The target is a NifU family protein from Hyphomicrobiaceae.

Target sequence: ATIKELLETRVHPAVAQDGGDITFAGFRDGIVYLHMRGACSGCPSSTATLRHGIENLLRHFCPEVEEVQAV

Starting nanobody, numbered sequentially along the chain: QVQLQESGGGLVQAGGSLRLSCAASGSTSGITEYDWDRQAPGKQRELVATISSTGSTIYADSVKGRFTISRDNAKNTVYLQMNSLKPEDTAVYYCNAKRLSLRSGYQEYWGQGTQVTVSS

Backbone model:
Amino acid sequence: ATIKELLETRVHPAVAQDGGDITFAGFRDGIVYLHMRGACSGCPSSTATLRHGIENLLRHFCPEVEEVQAV
Amino acid sequence: QVQLQESGGGLVQAGGSLRLSCAASGSTSGITEYDWDRQAPGKQRELVATISSTGSTIYADSVKGRFTISRDNAKNTVYLQMNSLKPEDTAVYYCNAKRLSLRSGYQEYWGQGTQVTVSS
């Protein structure tokens, strides 16, 4: 619940400004799985930077989050 | 760069109220959330409340119903209204801003903190 809320209210608006789209795909064993589309799915280095940014943001409120992965 | 300056801290009796302010300046576009964190002596820093760029709020369980985070976009200022204060609320309160973007990833900015002391 909190992970989805943070994604919808903090992450999605930020990436939408830059032409990206992110939707929640699941959470298991400390890993948050996301669908990343549009500008989010381009260059691997940009995708990695974004995944790490989302990890940092989620972990501040949800320490059980260890990692973010794209699916 | 974003600079954050907290104000409004002080000494207050238990049961009292204070309102903290966090004035943001600099390149504030793209900030996705503002938080209030606190750190009491000898304890780890803990999240108190967060407000998104669109106004969505989340609170720590320990402050729900007593604290309210809000923002004034025209003034680039975030507030924490603290009611029904208890001695255990004594801490340095920090304002924090987070930016997330496709190009620069994640950036985090902190204020210097403001002391809140609640006496019995």

Every structure and effect on binding described here is a computational prediction rather than a measurement.

## Step 1: CDR1 and CDR2

The binder receives Thr32Ser, Ser52Thr and Tyr59Ser. Its Ser52 rests against target Arg10, while Thr32 and Tyr59 only graze the target. The variant is predicted to bind far less strongly than the parent sequence, here the starting design, and is discarded. No reliable bound structure emerges to explain why.

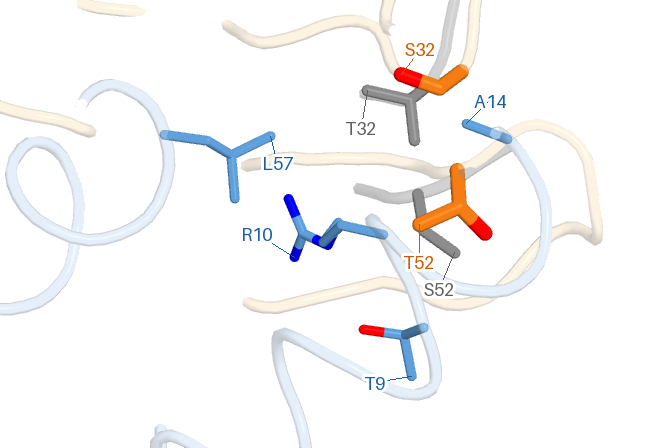
Thr32Ser and Ser52Thr near target Arg10, with old side chains gray, new ones orange and target residues blue. Each close-up shows one of several predicted models, with close polar atoms joined by dashes; the discussion ignores those that don't recur across predictions.

## Step 2: Two acids and a serine

The edits are Glu33Asp, Asp35Glu and Ser104Tyr. Glu33 forms a salt bridge with target Arg10, Asp35 hydrogen-bonds to target His60, and Ser104 brushes target Thr49. The binder's predicted hold is stronger, and this becomes the parent sequence. Both acids keep their partners, Asp33 adds contact with target Phe61, and Tyr104 stays peripheral. The new acid lengths may fit better, though no edit is tested alone.

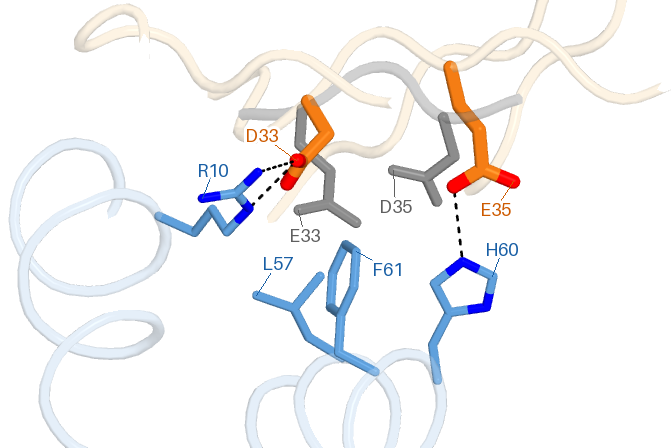
Glu33Asp and Asp35Glu with target Arg10, His60 and Phe61.

## Step 3: CDR1 and position 58

Next come Gly30Ser, Asp33Pro and Ile58Val. The Gly30 backbone bonds to target Gln17, Asp33 pairs with target Arg10, and Ile58 lies against target Ala1 and Phe61. These edits greatly weaken the predicted interaction and are dropped. The binder cannot be placed reliably, but proline removes a charge and may distort the loop.

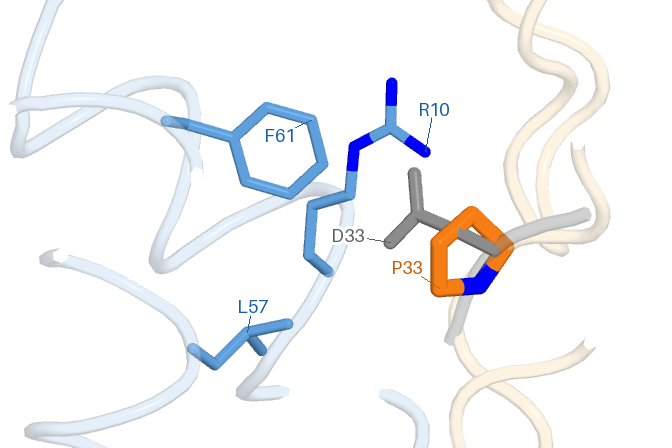
Asp33Pro with target Arg10 and Phe61.

## Step 4: Two serines and a tyrosine

Ser52Asp and Ser56Ala replace serines touching target Thr9 and Arg10, while Tyr106Asn replaces a ring lying on target Gly53, Asn56 and Leu57. They leave a much weaker predicted binder, so the parent sequence stands. Disturbing the surroundings of Arg10 is a possible cause, with no dependable structure to confirm it.

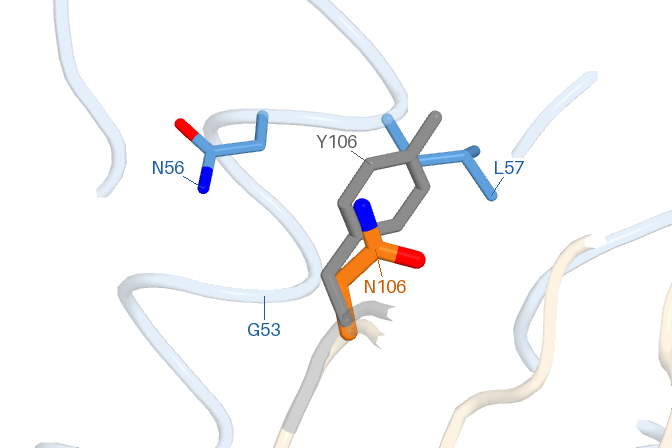
Tyr106Asn with target Gly53, Asn56 and Leu57.

## Step 5: Two isoleucines

Gly30Ile and Leu102Ile alter residues whose backbones bond to target Gln17 and Asp18, respectively. Leu102 also contacts target Ala39, Cys40 and Leu50. The pair improves computed binding and is carried forward. Ile30 loses its bond and Ile102 loses Leu50, but binder Thr32 gains a bond to the target's Arg10 backbone. The benefit may therefore come from loop positioning.

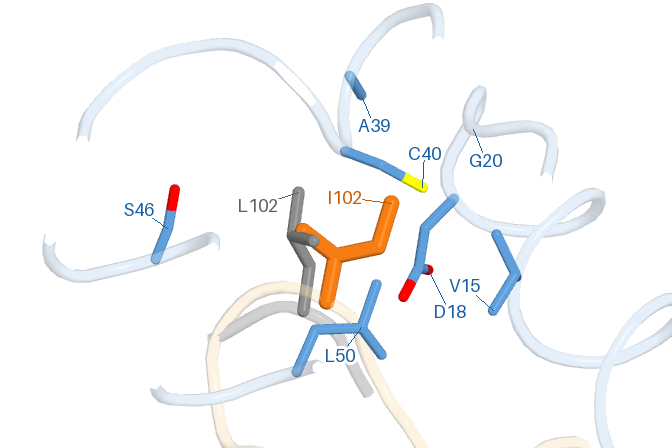
Leu102Ile with target Asp18, Ala39, Cys40 and Leu50.

## Step 6: CDR1 and position 106

The edits are Ile30Ser, Ile31Val and Tyr106Gln. Of the old residues, only Tyr106 makes substantial contact, with target Gly53, Asn56 and Leu57. The variant is expected to bind less strongly and is set aside. Gln106 retains only Gly53, and binder Thr32 loses its bond, but neither change can be singled out as the cause.

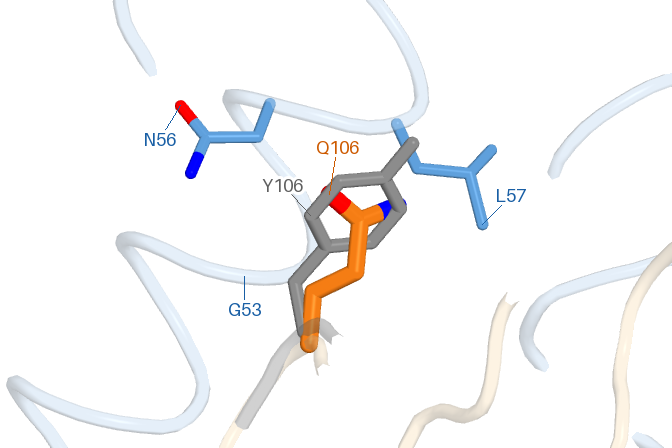
Tyr106Gln with target Gly53, Asn56 and Leu57.

## Step 7: Positions 29 and 102

Ser29Leu changes a residue skimming target Gln17, and Ile102Thr one seated against target Asp18, Ala39 and Cys40. The modelled hold is weaker, and neither is kept. Thr102 adds a hydrogen bond to Asp18 but trades Ala39 and Cys40 for target Leu50, suggesting that this patch prefers a larger, nonpolar side chain.

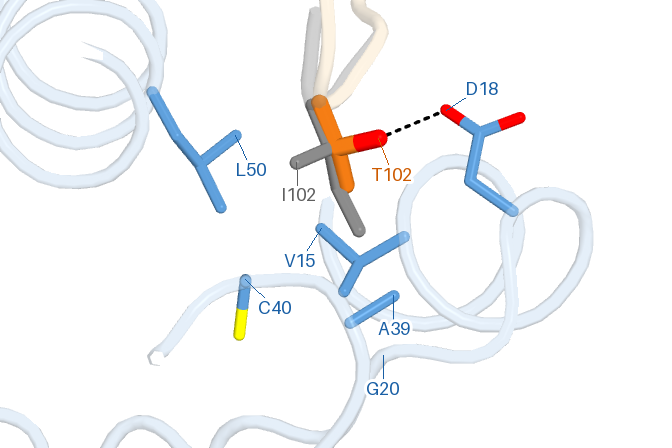
Ile102Thr with target Asp18, Ala39 and Cys40.

## Step 8: Neighbors in CDR1

Thr32Val and Asp33Glu alter two partners of target Arg10, one bonding to its backbone and one pairing with its charge. Together they weaken the predicted interaction and are dropped. Valine lacks the bonding hydroxyl, while Glu33 keeps the salt bridge but packs against target Phe61 instead of Arg10. The longer acid may fit less well.

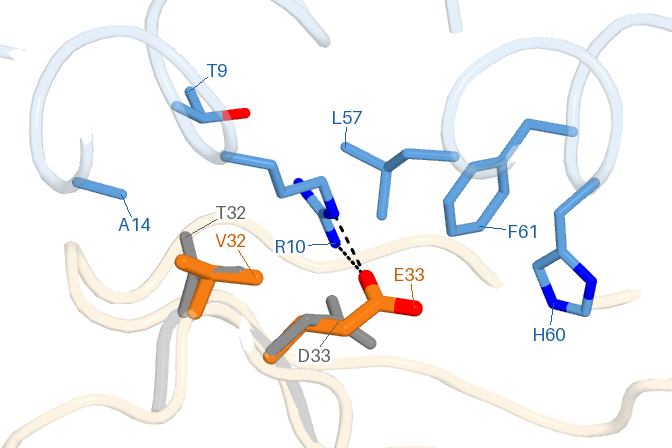
Thr32Val and Asp33Glu with target Arg10 and Phe61.

## Step 9: Within CDR2

The edits are Ser56Val and Ile58Glu. Ser56 bonds to target Arg10 through both backbone and side chain, and Ile58 contacts target Ala1 and Phe61. The result is a far weaker predicted binder, which is discarded. Both bonds vanish and Glu58 makes only glancing contact, plausibly because a charge suits this nonpolar patch poorly.

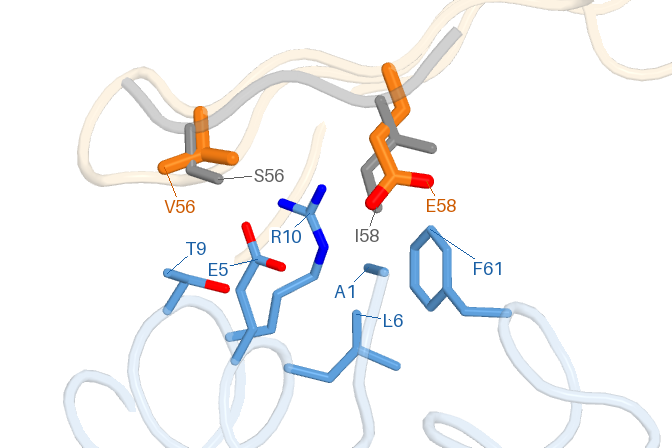
Ser56Val and Ile58Glu with target Ala1, Arg10 and Phe61.

## Step 10: CDR2 and CDR3

Ile58Val, Gly105Ser and Tyr106Ser come together. Ile58 meets target Ala1 and Phe61, while Gly105 grazes the target helix around Gly53, where Tyr106 rests. The edits severely impair computed binding and are not kept. No trustworthy complex results, although shrinking two packing residues at once may be responsible.

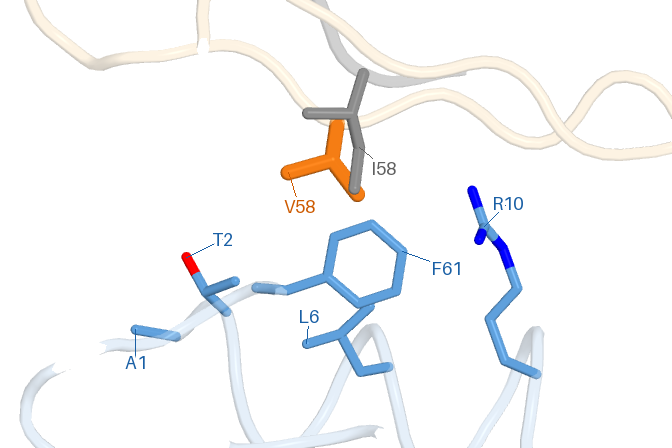
Ile58Val with target Ala1, Leu6 and Phe61.

## Step 11: Two charged residues

Asp33Glu lengthens the acid paired with target Arg10, and Lys98Arg replaces a lysine lying against target His60. The variant is predicted to bind less strongly, so the parent sequence stays. The salt bridge survives and Arg98 bonds to His60, but binder Thr32, Ser52 and Ile58 each lose a contact. Steps 2, 8 and 11 together suggest that position 33 prefers aspartate.

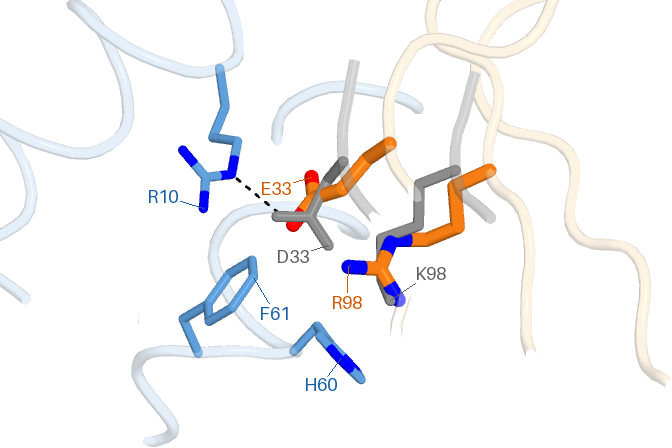
Asp33Glu and Lys98Arg with target Arg10 and His60.

## Step 12: Positions 51, 101 and 104

Ile51Val, Ser101Lys and Tyr104Asp change residues in light contact with target Arg10, Asp18 and Thr49, respectively. The predicted hold is essentially unchanged, and the parent sequence is retained. Lys101 gains a salt bridge to Asp18, whose benefit may be offset by the cost of shedding water or by the other edits.

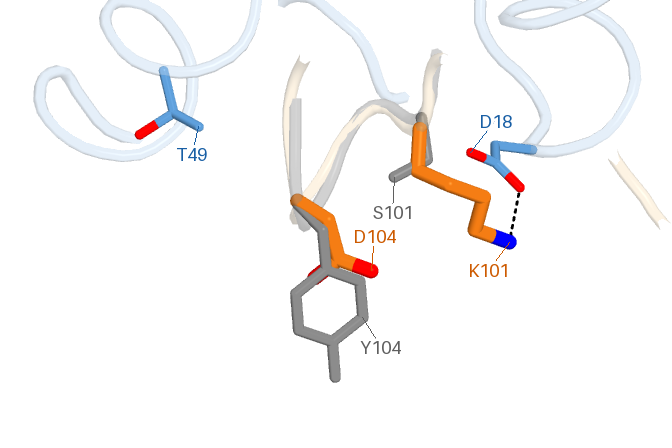
Ser101Lys and Tyr104Asp with target Asp18 and Thr49.

## Step 13: Positions 32 and 35

Thr32Ala and Glu35Asp shorten residues that bond to the target's Arg10 backbone and His60. They greatly weaken the modelled interaction and are dropped. Ala32 has no lasting contact, and Asp35 scarcely reaches His60. As in step 2, the reach of glutamate may matter.

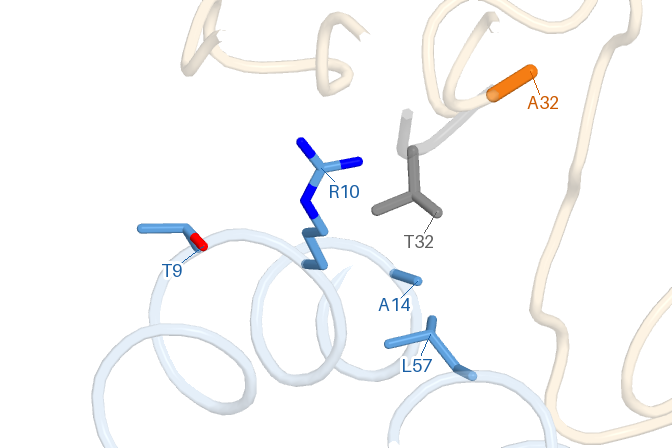
Thr32Ala with target Arg10 and Ala14.

## Step 14: Positions 32 and 106

Thr32Val is now paired with Tyr106Gln. Thr32 bonds to the target's Arg10 backbone, and Tyr106 covers target Gly53, Asn56 and Leu57. The pair yields a stronger predicted binder, which becomes the parent sequence. Both positions largely disengage, while binder Ile31 gains packing and a backbone bond to target Gln17, perhaps through a shift of CDR1. Each edit appeared earlier in an unsuccessful variant, so a combination's result need not apply to its parts.

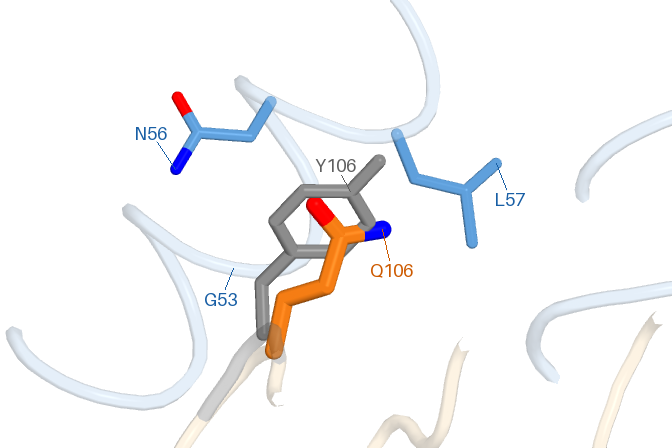
Tyr106Gln beside target Gly53, Asn56 and Leu57.

## Step 15: Positions 31, 35 and 104

The edits are Ile31Gln, Glu35Ala and Tyr104His. Ile31 engages target Gln17, Glu35 bonds to target His60, and Tyr104 brushes target Thr49. They impair predicted binding and are set aside. Gln31 bonds to Gln17 without packing against it, and binder Asp37 takes over the bond to His60. These replacements apparently do not repay the losses.

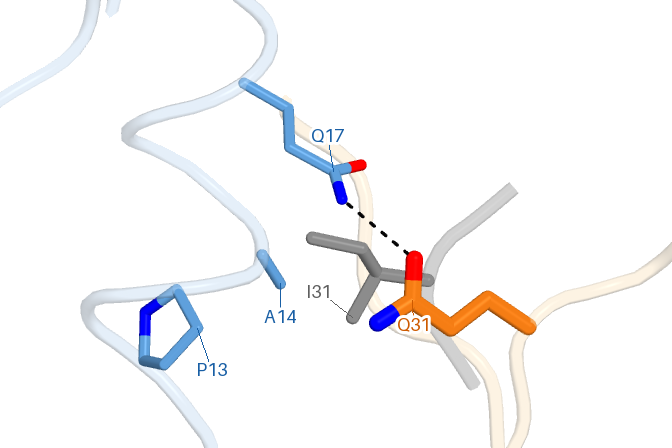
Ile31Gln with target Pro13, Ala14 and Gln17.

## Step 16: Positions 31 and 101

Ile31Val trims the residue on target Gln17, and Ser101Tyr enlarges one grazing target Asp18 and Leu50. The variant is predicted to bind more strongly and is kept. Val31 loses the backbone bond but nestles against target Pro13, Ala14 and Gln17. Tyr101 stays peripheral, while binder Arg99 gains a salt bridge to target Asp18. Either gain could explain the result.

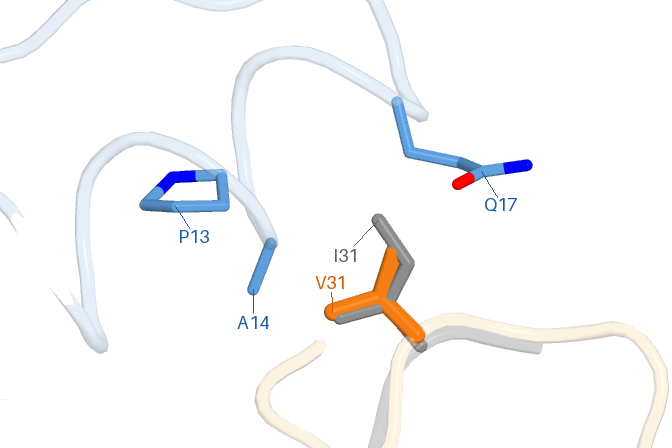
Ile31Val with target Pro13, Ala14 and Gln17.

## The resulting design

The best design comes from step 16 and is predicted to bind far better than the start. It carries Gly30Ile, Ile31Val, Thr32Val, Glu33Asp, Asp35Glu, Ser101Tyr, Leu102Ile, Ser104Tyr and Tyr106Gln.

Final sequence: QVQLQESGGGLVQAGGSLRLSCAASGSTSIVVDYEWDRQAPGKQRELVATISSTGSTIYADSVKGRFTISRDNAKNTVYLQMNSLKPEDTAVYYCNAKRLYIRYGQQEYWGQGTQVTVSS

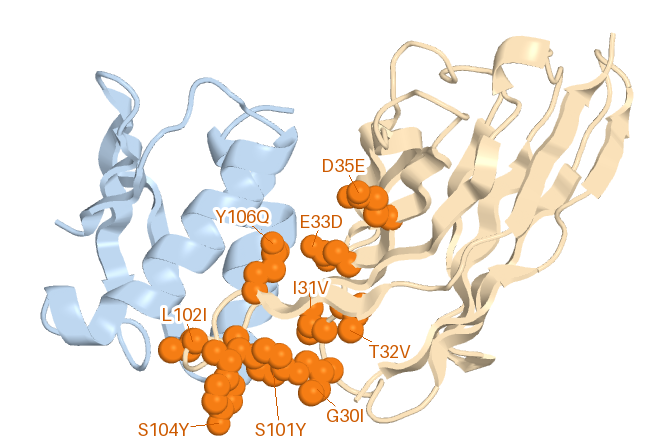
The final complex, with the target pale blue, the binder pale orange and side chains that differ from the start as orange spheres.

Because edits always come in groups, preferences at single positions are inferences. The predictions favor surrounding target Arg10 with a short acid at binder position 33 and small hydroxyl residues at 50, 52 and 56. They also favor glutamate at 35 for target His60, and the best design pairs its Arg99 with target Asp18.

Aliphatic binder residues supply much of the favored packing: Val31 on target Pro13, Ala14 and Gln17; Ile58 on target Ala1 and Phe61; Leu100 on target Val11, Leu50 and Gly53; and Ile102 around target Ala39 and Cys40. Binder positions 101 and 104 make little contact, and 106 need not be aromatic. The predictions disfavor combinations that put proline or glutamate at 33, shorten 35, replace the serines at 52 or 56, shrink or charge 58, or make 102 polar.